# Mutating a minibinder against a cupin barrel protein

The target is a Cupin 2 conserved barrel domain-containing protein from Pseudomonadota, possibly just one domain of it. Its site is an exposed strand and the neighbouring loops, where an 89-residue minibinder pairs its own first strand, backbone to backbone. All structures and binding effects here are predicted by computation; none is measured.

Target sequence: MSAAPGPHRFDDVRVILAPNGTATTKAITPNFYAELDGEFNNFEGHILVMAHSFSEDWGMWEMHPMGDEIVVLQEGDVDFVLWRDGAEAVLNIQEPGSYVVVPQGVWHTARPHKKTSMIFFTPGQGTRNEATPG

Starting binder: MEDELTPEERRERRKEEAKTAKKIVKELVRELREEGHDATEEDIRKLGRVVEPILGPDGKISARYYTFHFRVRVNGEWRPVPVSFLRVL

Predicted complex (target, then binder):
């Protein structure tokens, strides 16, 4: 079913896009991530749309095996770091509205230079988090 | 990987990158003025930079390929101006 139009804030309500483009709003709860697989067919072909603010290095690497991720800068100054060819490629983003595309299967992390807020379009099926890339 | 930078090394690299960006901005303004434009640093916007490592045969970083991304305002219109170079280690 289509989501209620809003207005909404990402601080309270996130969006899940189905493979057919249908948007569902889902309130943030303590069990938010644990609920996604059961509610959205193991998140097959789905995109999670959310915002995240951070001031410290993520410290962990992330990889999305089932699609490309789009990350849009709302404010801040951040090094978005991709693990490619056995080394770190740095994509520094400083202008609000700029975005990066993280290719499927590429380990990545973020290292801000100041408080940074970004909007993520994440293909969450099978996402992994590790202390080291690869 | 032995080529990963410590927090202190990352800070030092960022300082050098900032110096490089300032140098490029001054050069861009100078070039615009030589072309007859009434340009200042306010006509240069920094989008960011891309730093890609190049590995040598031993698996260590032998060079870094830099692209500094600017937008430059000329006659009221912004246009992208990437500035790229290789830095051999």
């Amino acid at each position: 079913m289509s989501a209620a139009p809003g207005p909404h804030r990402f601080d309270d309500v996130r969006v899940i896009l189905a493979p057919n483009g249908t948007a569902t709003t889902k309130a943030i709860t303590p069990n938010f991530y644990a609920e996604l697989d059961g509610e959205f067919n193991n998140f097959e072909g789905h995109i999670l749309v959310m915002a995240h603010s951070f001031s410290e290095d993520w410290g962990m690497w992330e990889m999305h095996p089932m699609g490309d991720e789009i990350v849009v800068l709302q404010e801040g100054d951040v090094d978005f770091v991709l693990w490619r060819d056995g080394a770190e490629a740095v994509l520094n983003i400083q202008e609000p509205g700029s975005y990066v595309v993280v290719p499927q299967g590429v380990w990545h992390t973020a290292r801000p230079h100041k408080k940074t807020s970004m909007i993520f379009f994440t293909p969450g099926q099978g996402t992994r988090n590790e202390a080291t890339p690869g | 990987m032995e080529d990963e930078l410590t927090p202190e090394e990352r800070r030092e690299r960022r300082k050098e990158e900032a110096k490089t960006a300032k140098k490029i901005v001054k050069e861009l303004v100078r070039e615009l003025r030589e072309e007859g434009h009434d340009a200042t640093e306010e006509d240069i916007r920094k989008l960011g930079r891309v730093v890609e490592p190049i590995l040598g045969p031993d698996g260590k970083i032998s060079a870094r390929y830099y692209t500094f991304h600017f937008r430059v305002r000329v006659n009221g219109e912004w246009r992208p101006v990437p500035v790229s170079f290789l830095r051999v280690l």

Each step mutates the parent sequence, meaning the best binder so far.

## Step 1: R14L

Q: R14, on the binder's first helix, hydrogen-bonds to target H113 and rests against it. Does R14L improve binding?

A: No, predicted binding stays about the same, so the parent sequence stands. Leucine still meets H113, suggesting the hydrogen bond adds little.

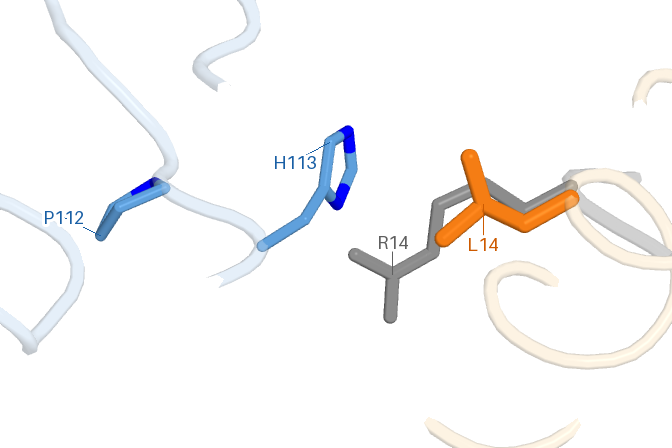
R14L beside target P112 and H113, with the old side chain gray, the new one orange and target residues blue. The close-ups each come from a single predicted structure, whose polar contacts are dashed; the description keeps to bonds found in a majority of the models.

## Step 2: K46L

Q: K46, on the binder's first strand, grazes target Q94 and E95. Does K46L make a weaker binder?

A: No, a far stronger one is predicted, and it becomes the parent sequence. Leucine settles against Q94, probably burying more surface beside the paired strands.

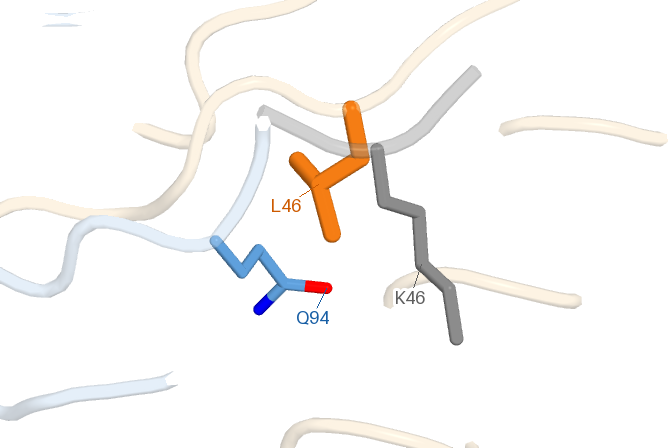
K46L beside target Q94.

## Step 3: R14M and R49K

Q: Binder R14 now also forms a salt bridge with target D77. R49, on the pairing strand, bridges to target D79 and hydrogen-bonds to N92. Do R14M and R49K weaken or strengthen binding?

A: They weaken predicted binding greatly and are dropped. No reliable bound arrangement emerges, so contacts cannot explain why.

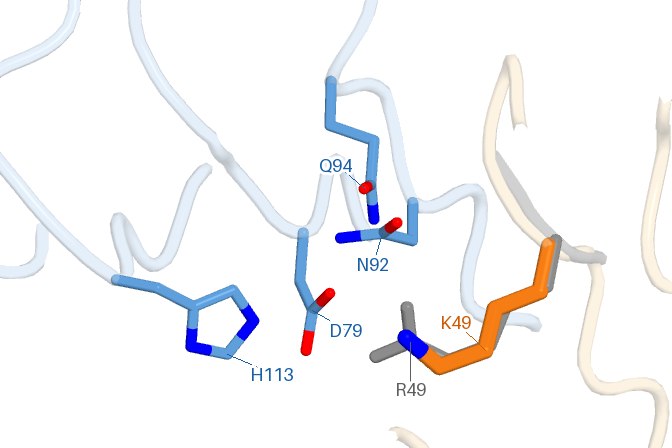
R49K near target D79, N92, Q94 and H113.

## Step 4: M1I, R10W, R14S and P53F

Q: Binder M1 brushes target W83, helix residues R10 and R14 lean on target R111 and H113, and strand residue P53 covers target A87 through A89. What would you anticipate from M1I, R10W, R14S and P53F?

A: A steep predicted decline, leaving the parent sequence unchanged. The binder's placement becomes uncertain, and no single mutation can be blamed.

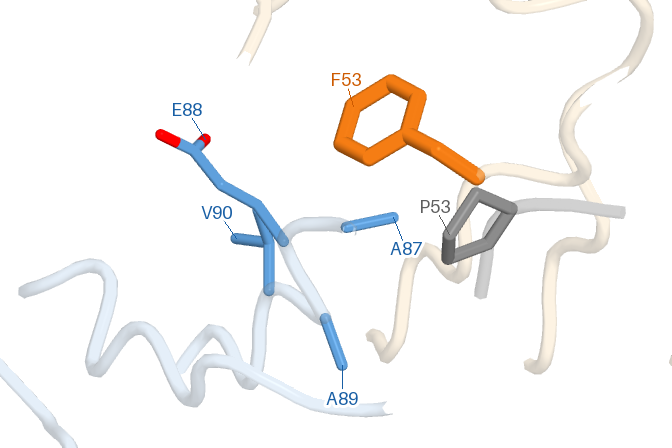
P53F beside target A87 through V90.

## Step 5: R14Y, R45A, L47M and V51T

Q: Binder R14 holds target D77 and H113. Along the strand, R45 skims target E95, while L47 and V51 pair with target Q94 and V90. Would R14Y, R45A, L47M and V51T hurt the grip?

A: No, modelled binding holds roughly steady, and the parent sequence stays. Tyrosine hydrogen-bonds to D77, though binder R49 loses its salt bridge. Backbone pairing survives, which may explain the tolerance.

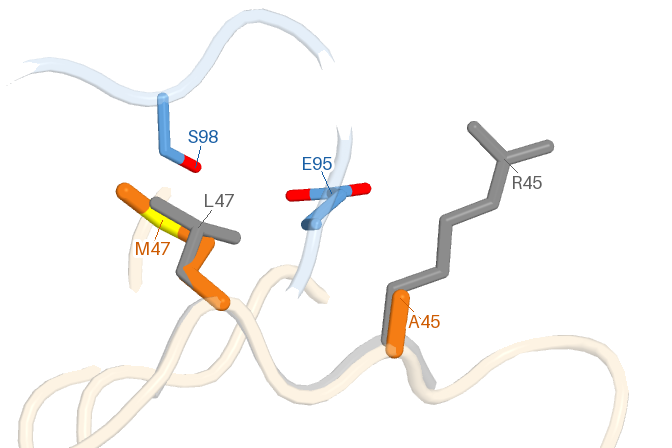
L47M and R45A near target E95 and S98.

## Step 6: L47I and G48L

Q: Binder L47 lies against target E95, and G48 scarcely reaches target N92 and Q94. Are L47I and G48L a help, a hindrance or neither?

A: A major predicted hindrance, so both are discarded. No dependable complex is found. Perhaps branching near the backbone, or bulk replacing glycine, disturbs the pairing.

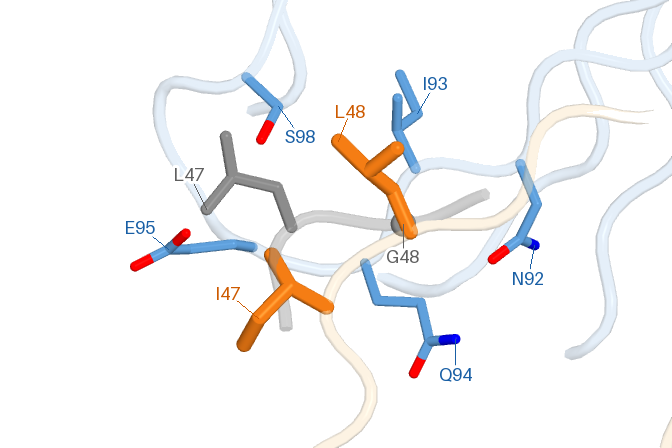
L47I and G48L beside target N92 through E95.

## Step 7: R10V, R14Y, L46A and P53A

Q: Binder R10, R14, L46 and P53 touch target R111, H113, Q94 and A87 through A89, respectively. Do R10V, R14Y, L46A and P53A improve binding?

A: No, predicted binding is much worse, and none is kept. The binder cannot be placed with confidence; trimming several contacting side chains may remove too much surface.

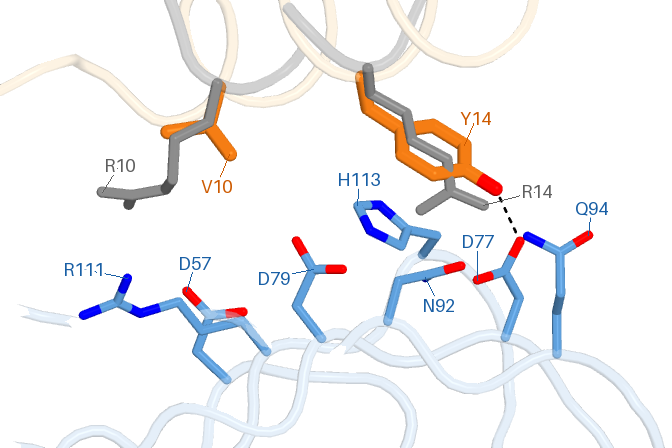
R14Y and R10V near target D57, D77, R111 and H113.

## Step 8: D3N and R49V

Q: D3, in the binder's opening loop, has no lasting target contact, while R49 engages target D79 and N92. Do D3N and R49V make a weaker binder?

A: No, a stronger one is predicted, and both enter the parent sequence. Asparagine hydrogen-bonds to target G86's backbone and rests on A87. Valine gives up the salt bridge but keeps the backbone pairing. The new loop contact or valine's preference for strands could be responsible.

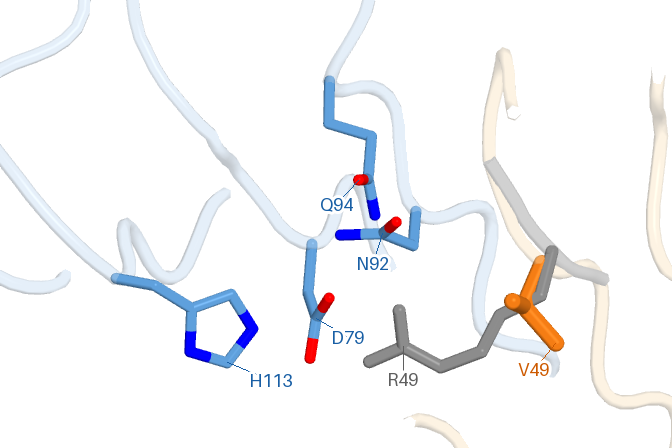
R49V near target D79, N92, Q94 and H113.

## Step 9: M1W, R45Y, V49Q and P53F

Q: Binder M1 now sits against target W83 and P133, R45 bridges to target E95, V49 pairs with target N92, and P53 covers target A87 through A89. Do M1W, R45Y, V49Q and P53F weaken or strengthen binding?

A: They sharply weaken computed binding and are set aside. Every new residue touches the target, but binder L46 leaves target Q94, and binder L47 loses a backbone bond to target E95. The bulkier residues may shift the strand.

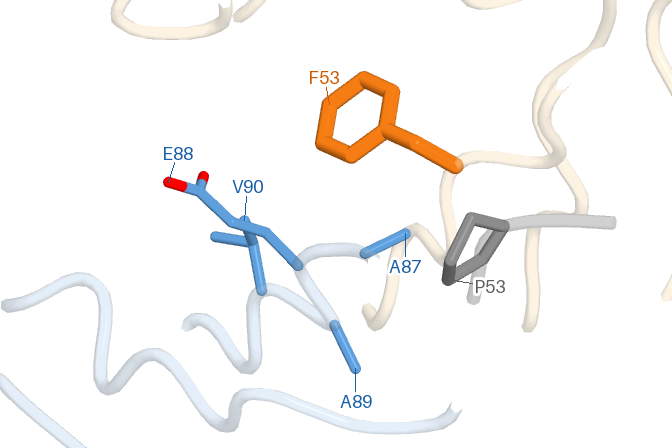
P53F alongside target A87 through V90.

## Step 10: R14N and L47M

Q: Binder R14 holds target D77 and H113, and L47 pairs with target Q94 and E95. What would you expect from R14N and L47M?

A: A large predicted decline, so the parent sequence remains. Asparagine keeps only packing against H113, and methionine loses the backbone bond to E95. Step 5 tolerates L47M, which casts suspicion on the short asparagine, though the backgrounds differ.

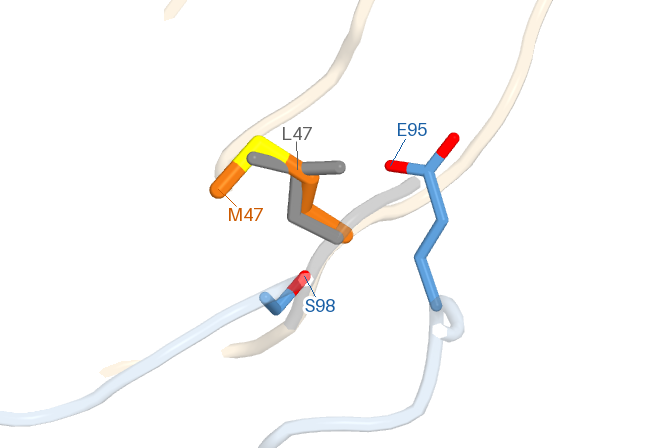
L47M near target E95 and S98.

## Step 11: E4R and R13I

Q: Binder loop residue E4 presses against the equally negative target E88, while helix residue R13 grazes target V90. Would E4R and R13I hurt the grip?

A: No, the modelled grip improves, and both carry forward. Arginine lies against E88, whereas isoleucine makes no lasting contact. Binder L5 gains a backbone hydrogen bond to E88, and binder R10 leaves target D57 and R111 for D79. Relieving charge repulsion is a plausible cause, though neither mutation is tested alone.

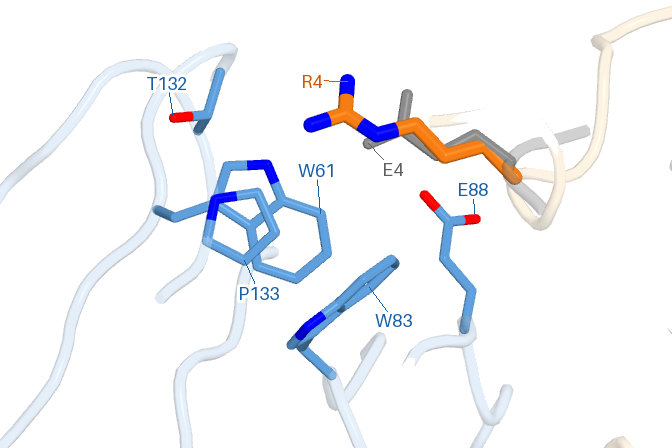
E4R near target W61, W83 and E88.

## Step 12: R45F, V50A, E52F and L55I

Q: On the binder's strand, V50 contacts target L91, while R45, E52 and L55 only skim target E95, A89 and D85, respectively. What is your verdict on R45F, V50A, E52F and L55I?

A: A predicted hindrance, and they are left behind. Binder F52 reaches target A89 and L91, but the new alanine hardly meets L91. Losing valine's packing may outweigh the gain.

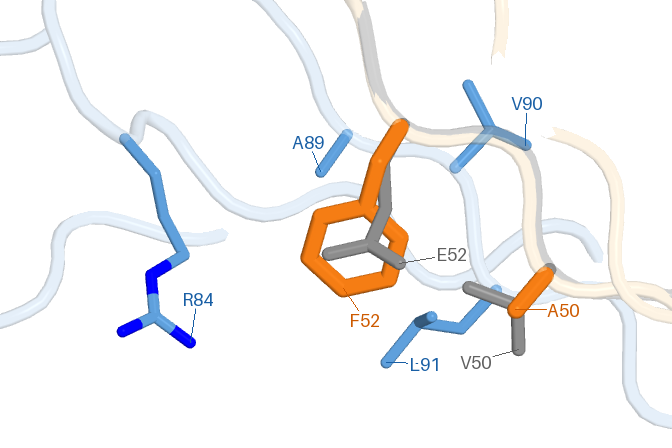
E52F and V50A near target A89, V90 and L91.

## Step 13: L55K and L86E

Q: Binder L55 brushes target D85 and A87, and L86, on the binder's third strand, has no steady partner on the target. Do L55K and L86E improve binding?

A: No, predicted binding is about the same, and the parent sequence stands. Lysine hydrogen-bonds to D85's backbone, while glutamate remains unengaged. The bond may be worth little, or L86E may offset it.

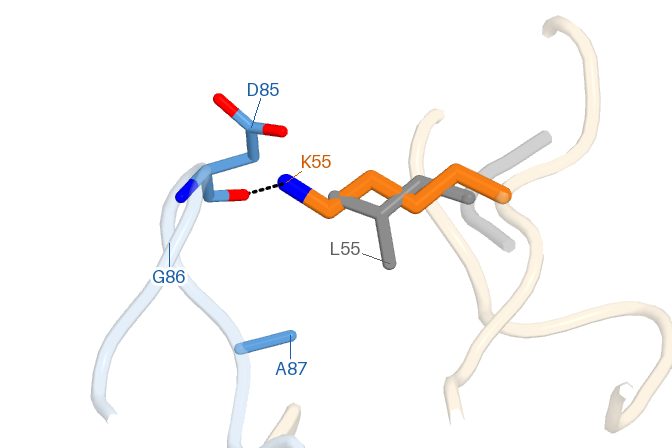
L55K beside target D85, G86 and A87.

## Step 14: R4K and P53R

Q: Binder R4 rests on target E88, and P53 spans target A87 through A89. Do R4K and P53R make a weaker binder?

A: Yes, a weaker one is predicted, so neither stays. Lysine only grazes target E88 and T132, and the new arginine trades proline's packing for a hydrogen bond to E88's backbone. Close fit seems to matter here beyond positive charge.

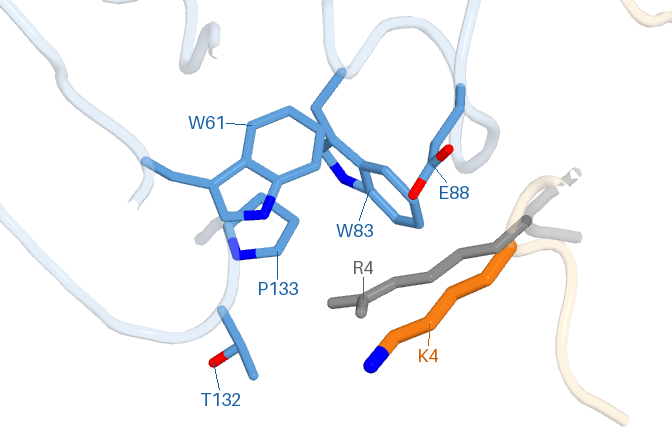
R4K near target W83, E88 and T132.

## Step 15: E17T, A18T, L55K and Y65H

Q: Binder E17 and A18, on the first helix, and Y65, on the second strand, lack lasting target contacts; L55 skims target D85 and A87. Do E17T, A18T, L55K and Y65H weaken or strengthen binding?

A: They strengthen predicted binding and join the parent sequence. Lysine again bonds to D85's backbone, while the others stay off the interface. Binder L5 settles onto target E88, and binder R10 returns from target D79 to D57. Given step 13, indirect effects may contribute, but contacts leave the cause unresolved.

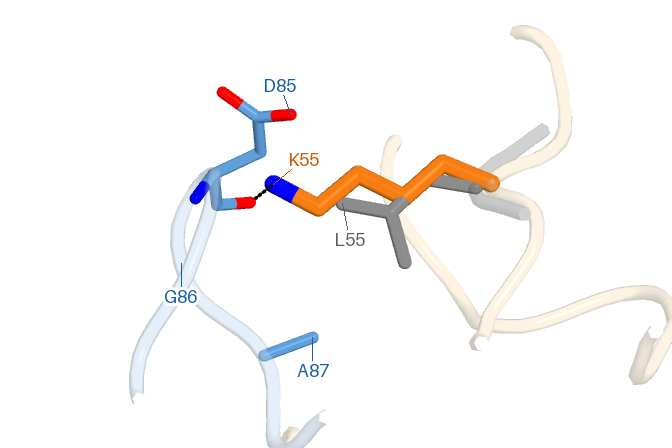
L55K near target D85, G86 and A87.

## Step 16: L5G and V50A

Q: Binder L5 hydrogen-bonds through its backbone to target E88 and lies against it, while V50 contacts target L91. What would you anticipate from L5G and V50A?

A: A predicted decline, so both are dropped. Glycine loses steady contact, alanine scarcely reaches L91, and binder R10 loses its bridge to target D57. Reduced packing and a looser loop are likely reasons.

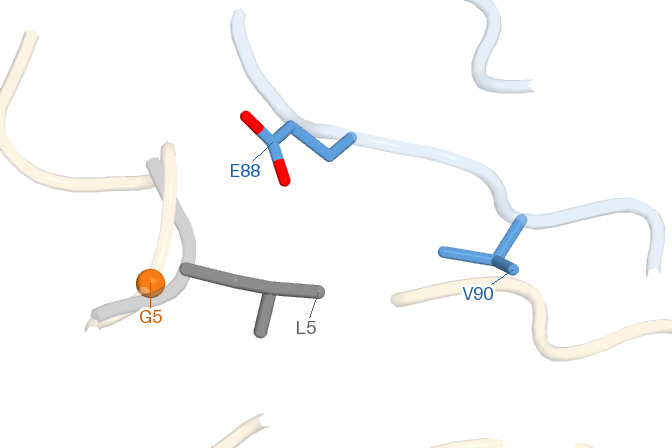
L5G near target E88 and V90.

## What this target wants

The best design comes from step 15 and carries D3N, E4R, R13I, E17T, A18T, K46L, R49V, L55K and Y65H. It is predicted to bind far better than the start, with a confidently modelled interface.

Final binder: MENRLTPEERREIRKETTKTAKKIVKELVRELREEGHDATEEDIRLLGVVVEPIKGPDGKISARHYTFHFRVRVNGEWRPVPVSFLRVL

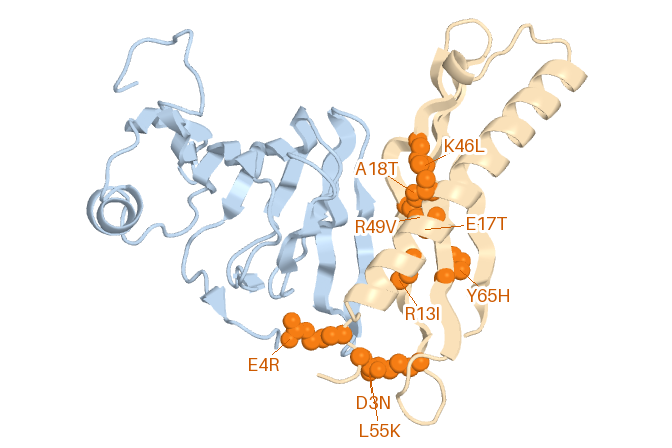
The final complex, with the target pale blue, the binder pale orange and mutated side chains as orange spheres.

The predictions favor a strand whose positions 47, 49 and 51 pair with the target's backbone from V90 to E95. Moderately sized nonpolar residues support it: binder L46 against target Q94, V50 against target L91, and P53 over target A87 through A89. Only K46L shows its benefit in isolation.

Around that strand, the favored binder has asparagine at 3 for hydrogen bonding, arginine at 4 and leucine at 5 against target E88, and lysine at 55 reaching target D85's backbone. Arginines at 10 and 14 meet target D57 and D77, although position 14 tolerates leucine in the starting design.

The predictions discourage shrinking binder L5, L46 or V50, crowding G48, replacing P53, or facing target E88 with a negative charge. Each of these cautions is an inference from mutations made in groups.